Client: Which surface of the target does this 67-residue minibinder cover? The target is PqqD, the pyrroloquinoline quinone biosynthesis peptide chaperone from Actinomadura.

Target sequence: MGDHPGRPGQGAGRAGLQVRRAVVAAGRGRARLRAEVNAAEWRPRIRRGIVLRWDGVRESDILLMPERVVVLNPQAGQILRLCDGTRTAADISTILAERFPNAPVATEVPTFLRRIQDQGWFA

Starting binder: MSEAARRLIEAAFGSGPGAIEYRLRRSASGPYVEERVILRLVGEPEPYSITLEEFEELLAEYRRRAQ

The two are predicted to dock like this:
């Protein structure tokens, strides 16, 4: 009953409802994560139903959702392409520190991941 | 481009990882259909409403800065 995410089916109008329900569920899980979860153990994974892809028109990575689009700058896209459930925030930061040695990835990666989690876009 | 839209692009893409959520909103006003773009900086609650023309200018500016 409580795990019915707005019937992840069809309908343009339903797409907005599905996103709102996913956000609420993720928000509740986020509160538990902030209180109990060791950040070293968390392995973020982009939620099923959200598609990360390159958009040639915008020359940027985007997240495609039923009724909205999220445009990502290059750093955000690089982070999210590593969020497939196999890497912790520390793993992601290590990889990106090699690619962007002058960026403060140790701070920026966890902060950005928290923002995305708060939106309900991680599984 | 509105001042709010300009500030949004600067905040979202000025430094660090950034993301802007957008969607289209259509409304009827008498014989007209008006289309606006609703933007929100991910991580902030405040949405902005801009015209399609303003949105296209914002995307063009984003491309210039991403280069």
């Amino acid at each position: 009953m409580g795990d019915h995410p707005g019937r992840p089916g069809q309908g343009a109008g339903r797409a907005g409802l599905q996103v709102r329900r996913a956000v609420v569920a993720a928000g509740r899980g986020r509160a538990r994560l902030r209180a109990e979860v060791n950040a070293a153990e968390w392995r973020p994974r982009i939620r099923r139903g959200i598609v990360l892809r390159w958009d040639g028109v915008r020359e940027s990575d985007i997240l495609l959702m039923p009724e909205r689009v999220v445009v990502l700058n290059p750093q955000a896209g690089q982070i999210l392409r590593l969020c497939d459930g196999t890497r912790t925030a520390a793993d992601i930061s290590t990889i990106l520190a090699e690619r962007f040695p002058n960026a403060p990835v140790a701070t920026e990666v966890p902060t950005f991941l928290r923002r995305i989690q708060d939106q309900g876009w991680f599984a | 481009m509105s001042e709010a839209a300009r500030r949004l692009i600067e905040a979202a893409f000025g430094s660090g990882p950034g993301a802007i959520e957008y969607r289209l909103r259509r409304s009827a006003s008498g014989p007209y259909v008006e289309e606006r773009v609703i933007l929100r900086l991910v991580g902030e609650p405040e949405p902005y409403s801009i015209t399609l023309e303003e949105f296209e200018e914002l995307l063009a500016e984003y491309r210039r800065r991403a280069q």

Consultant: It covers an exposed strand and the neighbouring helices. The binder's first strand pairs with the backbone of target V69, V71 and N73, while binder P17 nestles among target Q75, A76, I79, E108 and F112. Every structure and effect discussed here is computed, not measured. Each design is compared with the baseline, the best binder so far.

Client: Could P17I+V42R in the binder weaken the interaction?

Consultant: Yes, it is predicted to weaken it greatly. Besides the loop proline, this replaces V42, which rests against target Q119 and W121. Isoleucine lacks proline's backbone constraint, and arginine brings a long, charged chain to a small nonpolar contact. Either could hurt, and no reliable binding arrangement emerges.

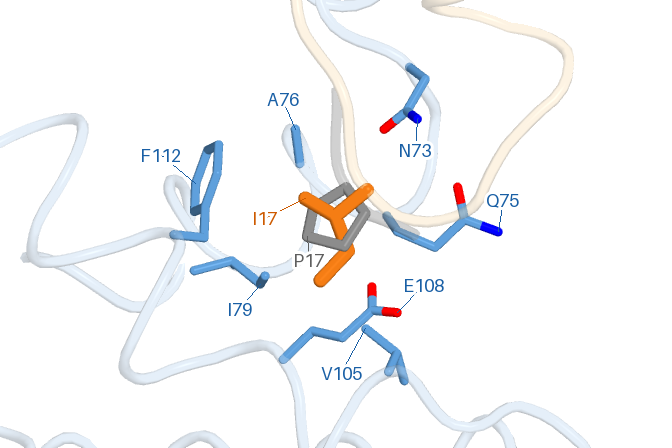
P17I near target A76, I79 and F112, with the old side chain gray, the new one orange and target residues blue. The close-ups each come from a single predicted structure, whose polar contacts are dashed; the text goes by what most predictions agree on, which may be fewer bonds.

Client: Hypothetically, would F13A+P17L make binding worse or better?

Consultant: Far worse in the prediction, with no dependable placement. F13, in the binder's first helix, lies against target L72 and N73. Alanine probably gives up that packing, while leucine may fit proline's niche poorly. Their effects cannot be separated.

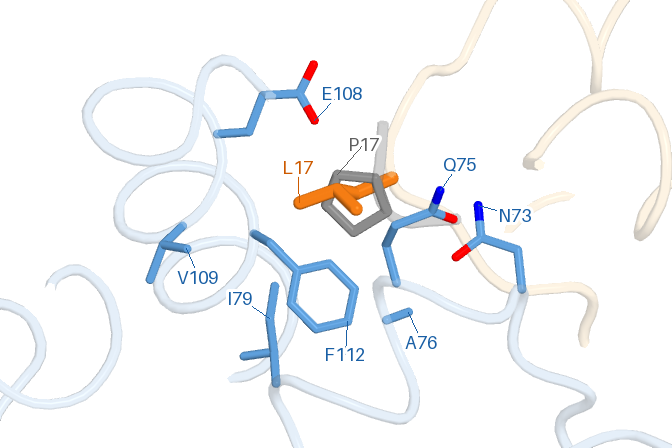
P17L among target Q75, A76, I79 and F112.

Client: Does A19K+Y22Q+R63Y cost us any binding?

Consultant: Yes, much of the predicted binding goes, and the complex becomes uncertain. First-strand Y22 covers target V69 and V71 and hydrogen-bonds to target R58, so losing its ring is a plausible cause. Binder A19 only grazes the target strand and may lack room for lysine. Second-helix R63 has little contact to lose.

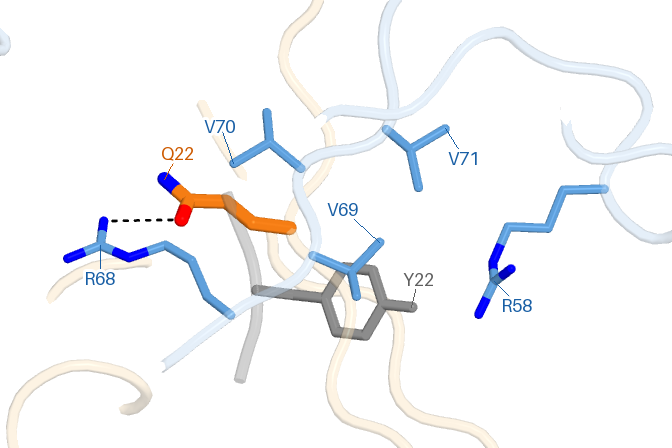
Y22Q beside target R58, V69 and V71.

Client: Could G14A+Y32H weaken the interaction?

Consultant: Unlikely; it is predicted to strengthen it, and this becomes the baseline. Neither the binder's loop position 14 nor its second-strand position 32 keeps contact with the target, before or after. Elsewhere, binder R63 gains a salt bridge to target E59, and binder R40 no longer sits near the like charge of target R68. Alanine may steady the loop, but neither replacement is tested alone.

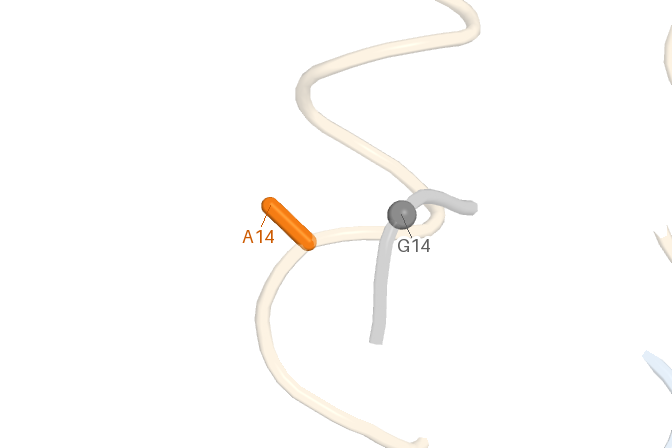
G14A, with no target residue close enough to draw.

Client: Would P17M+V42M make this binder worse or better?

Consultant: Far worse, as modelled, with no convincing fit. Both replacements are nonpolar, so greasiness alone seems insufficient. Flexible methionine may not reproduce proline's compact fit against the target helices, or valine's against target W121.

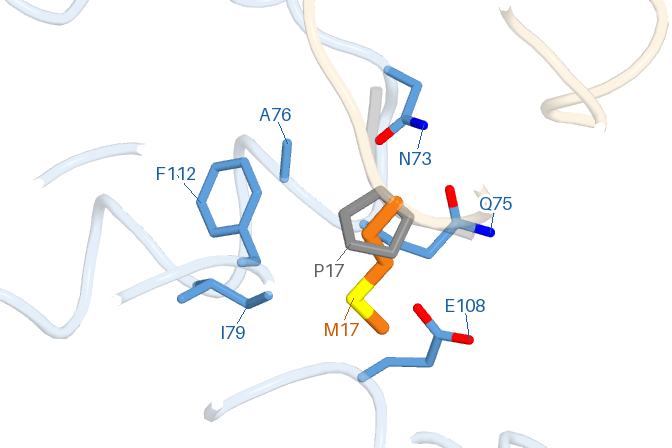
P17M near target A76, I79, E108 and F112.

Client: Does A12L+A19M+L59K cost us anything?

Consultant: Yes, a large loss is predicted, and the new contacts cannot be trusted. Binder A12 skims target N73 and binder A19 skims the target strand, so larger side chains could crowd the pairing. Second-helix L59 leans on target R58, where lysine would bring two positive charges together.

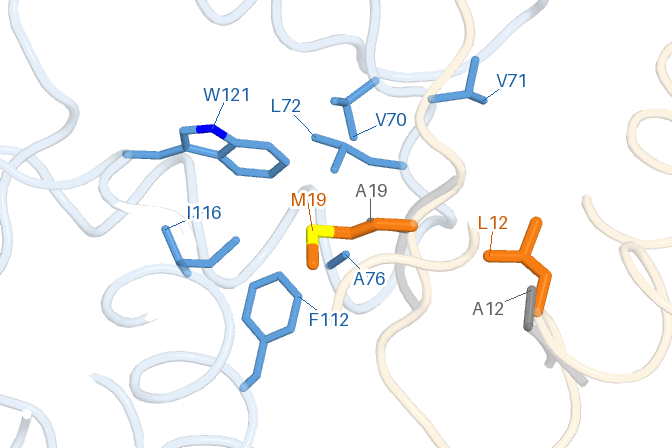
A19M and A12L with target V70, L72, F112 and W121.

Client: Could Y62F+R63L weaken binding?

Consultant: Yes, the expected weakening is severe, leaving the binder's position unresolved. In the baseline's second helix, Y62 touches target N73 and R63 forms the salt bridge with target E59. Phenylalanine removes a hydroxyl and leucine removes the charge, which suggests this polar patch prefers polar partners.

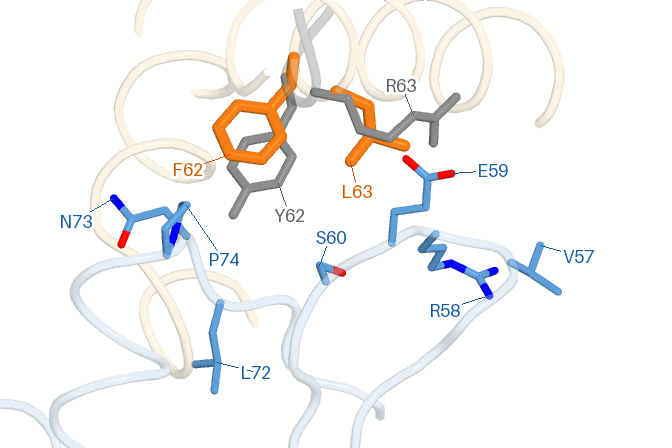
Y62F+R63L overlaid on the baseline's pose, near target R58, E59 and N73.

Client: Would S15Y+G43S leave binding worse or better?

Consultant: Much worse by prediction, with no well-defined complex. These binder loop residues only brush the target, S15 at target E108 and G43 at target Q119, so lost contacts explain little. Tyrosine may be too bulky, or the loop may need glycine's backbone freedom.

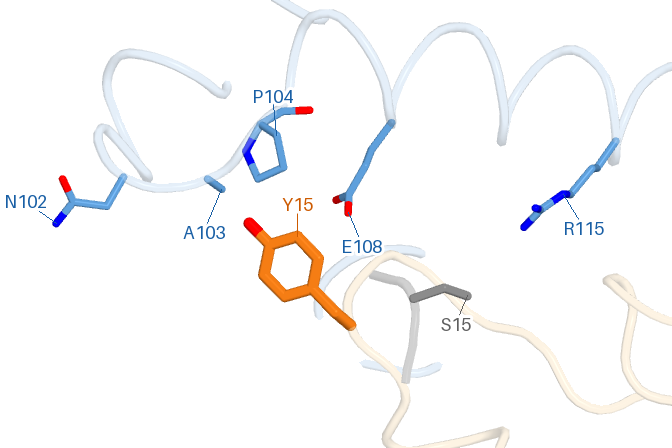
S15Y near target P104, E108 and R115.

Client: Does E44D+L59M cost us any binding?

Consultant: No, it gains predicted binding, and both replacements join the baseline. Binder loop position 44 has no lasting contact either way, and methionine rests on target R58 as leucine does. New hydrogen bonds appear elsewhere: binder S15 to target E108, and the backbones of binder G16 and P17 to target Q75 and R115 respectively. The binder may be seated a little differently.

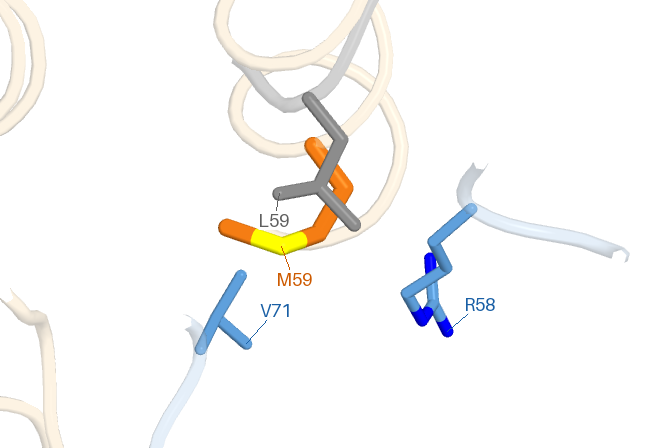
L59M beside target R58 and V71.

Client: Could A12G+E21Q weaken the interaction?

Consultant: Yes, sharply, according to the prediction, which offers no reliable pose. First-strand E21 lies against target R68 and V70 and forms a salt bridge with that arginine, which neutral glutamine cannot do. Binder A12 now hydrogen-bonds through its backbone to target N73, and glycine may loosen the helix presenting it.

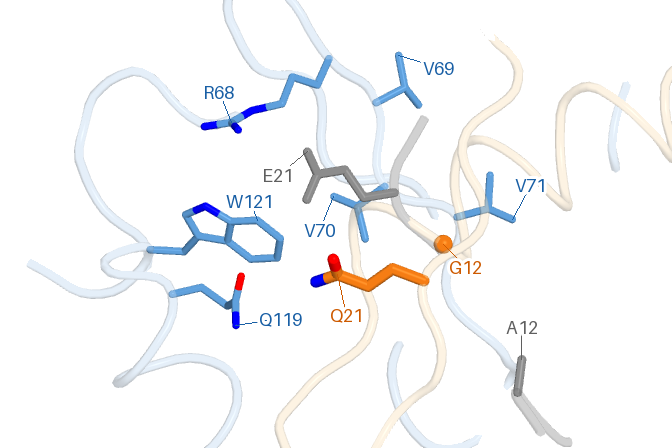
A12G+E21Q overlaid on the baseline's pose, with target R68, V70 and W121.

Client: Hypothetically, is R23E+R63E worse or better?

Consultant: Worse in predicted binding, so the baseline stands. First-strand R23 lies along target R68, whereas glutamate hardly reaches it. Binder E63 makes a salt bridge with target R58 but no longer packs against target E59. Binder E21 gains contact with target W121, yet hydrogen bonds from binder S15 to target E108 and binder R40 to target Q119 disappear. The gains apparently do not cover the losses.

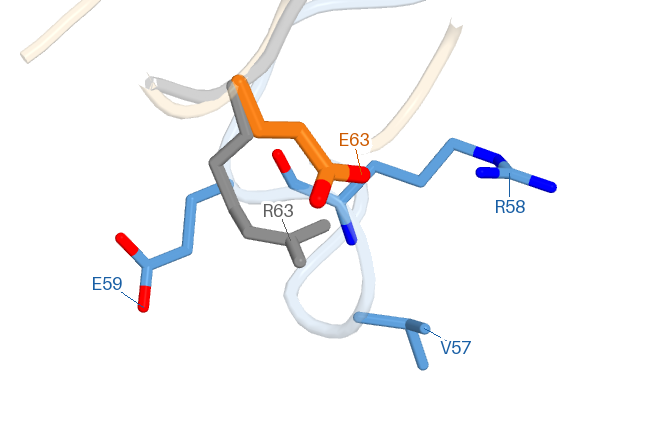
R63E beside target V57, R58 and E59.

Client: Does I9L+I50M+T51S cost us anything?

Consultant: No, computed binding improves, and all three are carried forward. They sit in the binder's first helix, third strand and a loop respectively, without persistent target contact before or after. Binder S15 and G16 even lose hydrogen bonds to target E108, and G16 another to target Q75. The contacts do not explain this gain; altered internal packing is one possibility.

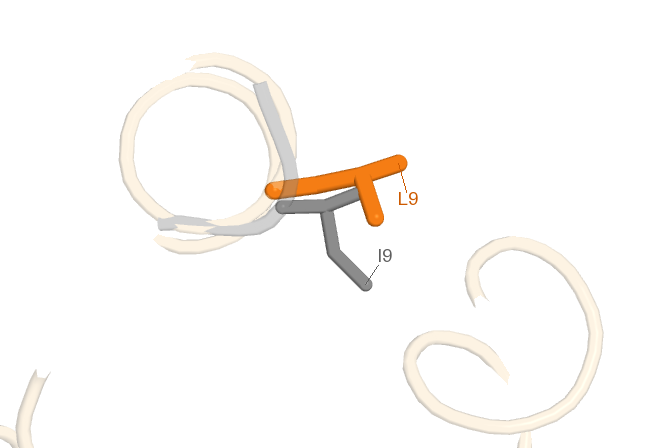
I9L, with no target residue near enough to show.

Client: Could A12G+I20A+A66I weaken binding?

Consultant: Yes, a steep drop is predicted, with no trustworthy placement. Binder I20 pairs with target V71 through its backbone. Alanine could keep that bond but favors strands less. Glycine may again loosen the first helix, and isoleucine may crowd target P74, which binder A66 touches from the second helix.

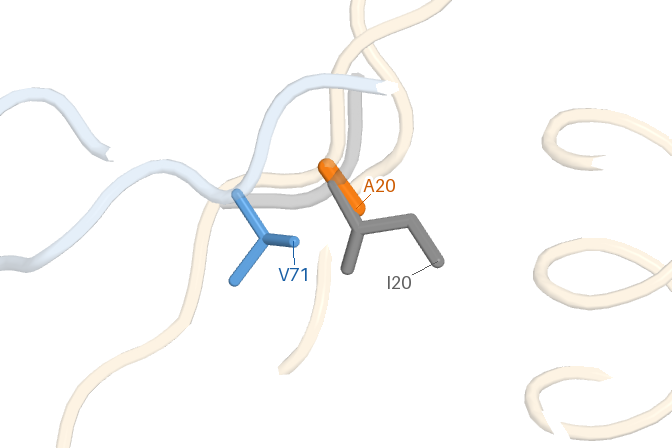
I20A beside target V71.

Client: Would Y22Q+R23Q make binding worse or better?

Consultant: Far worse, as computed, and the docking becomes uncertain. Binder Y22 covers target V69 and V71, and binder R23 rests on target R68. Glutamine can still pair through its backbone but is probably a poor cover for two valines. Both designs containing Y22Q fare badly, though neither isolates it.

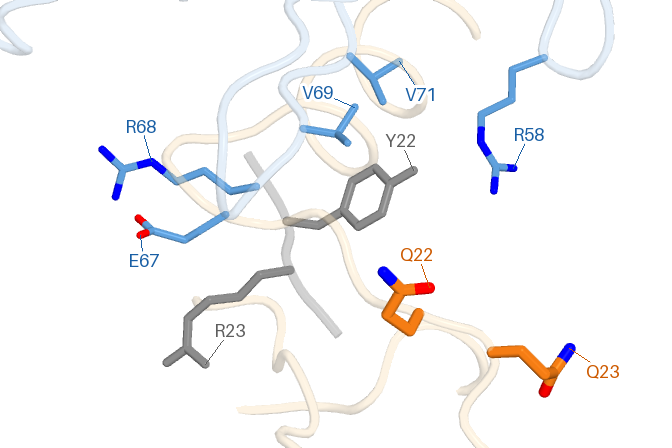
Y22Q+R23Q overlaid on the baseline's pose, near target R68, V69 and V71.

Client: Does P17I+R23E+E56R cost us binding?

Consultant: Yes, predicted binding falls heavily, with no clear bound arrangement. The design alters the proline's snug fit and binder R23's packing on target R68. It also reverses the charge of second-helix E56, potentially turning a salt bridge with target R58 into repulsion.

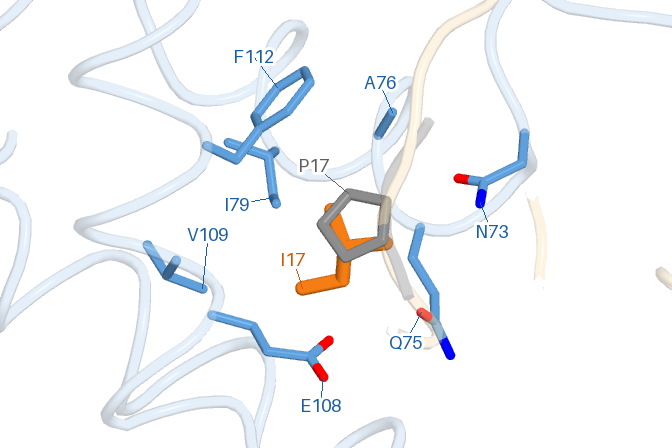
P17I among target Q75, I79, E108 and F112.

Client: Could P17L+R40E+M59F weaken the interaction?

Consultant: Yes, it is expected to weaken it greatly, and no credible pose remains. Besides losing the proline, it replaces second-strand R40, which hydrogen-bonds to target Q119. It also puts a rigid ring where binder M59 fits against target R58 and V71. Any of these could contribute.

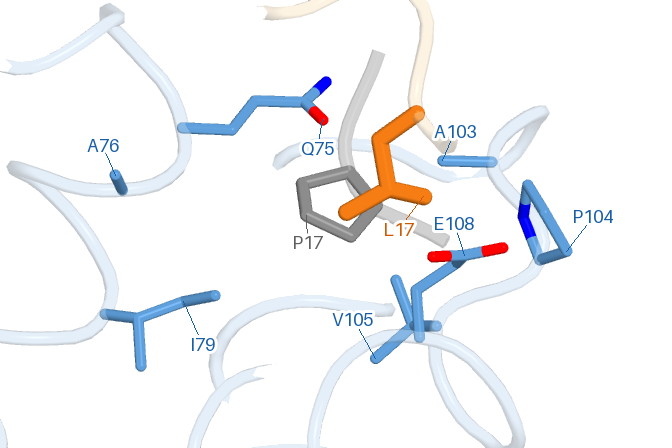
P17L near target Q75, I79, V105 and E108.

Client: Which design is best overall, and what does this target want?

Consultant: The best carries I9L+G14A+Y32H+E44D+I50M+T51S+L59M. It is predicted to bind far better than the start, with a confidently modelled interface.

Final binder: MSEAARRLLEAAFASGPGAIEYRLRRSASGPHVEERVILRLVGDPEPYSMSLEEFEELMAEYRRRAQ

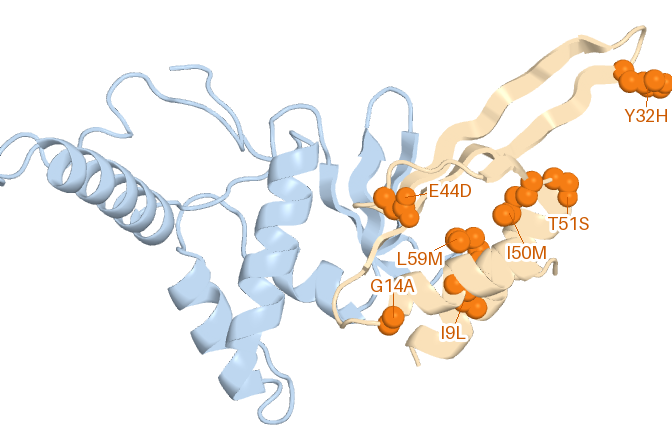
The final complex, with the target pale blue, the binder pale orange and side chains that differ from the start as orange spheres.

Consultant: The predictions favor a binder strand whose G18, I20 and Y22 pair with the backbone of target N73, V71 and V69. Along it, they favor small A19, acidic E21 facing target R68, aromatic Y22 over the target valines, and R23 alongside target R68. Just before it, P17 fills the niche between the target helices. Every design replacing that proline fares far worse, although always with other replacements present.

Around this core, the favored binder has R40 hydrogen-bonding to target Q119, compact V42 on target W121, and acidic E56 and flexible, nonpolar M59 at target R58. Its aromatic F13 and Y62 meet target N73, and its R63 lies by target E59.

The predictions argue against enlarging the binder's closely placed alanines, putting glycine at position 12, trimming its strand side chains or removing its charge pairs, though these lessons come from combined replacements. The predicted gains all come from designs that preserve the core and make mostly conservative changes at its edge or away from the target.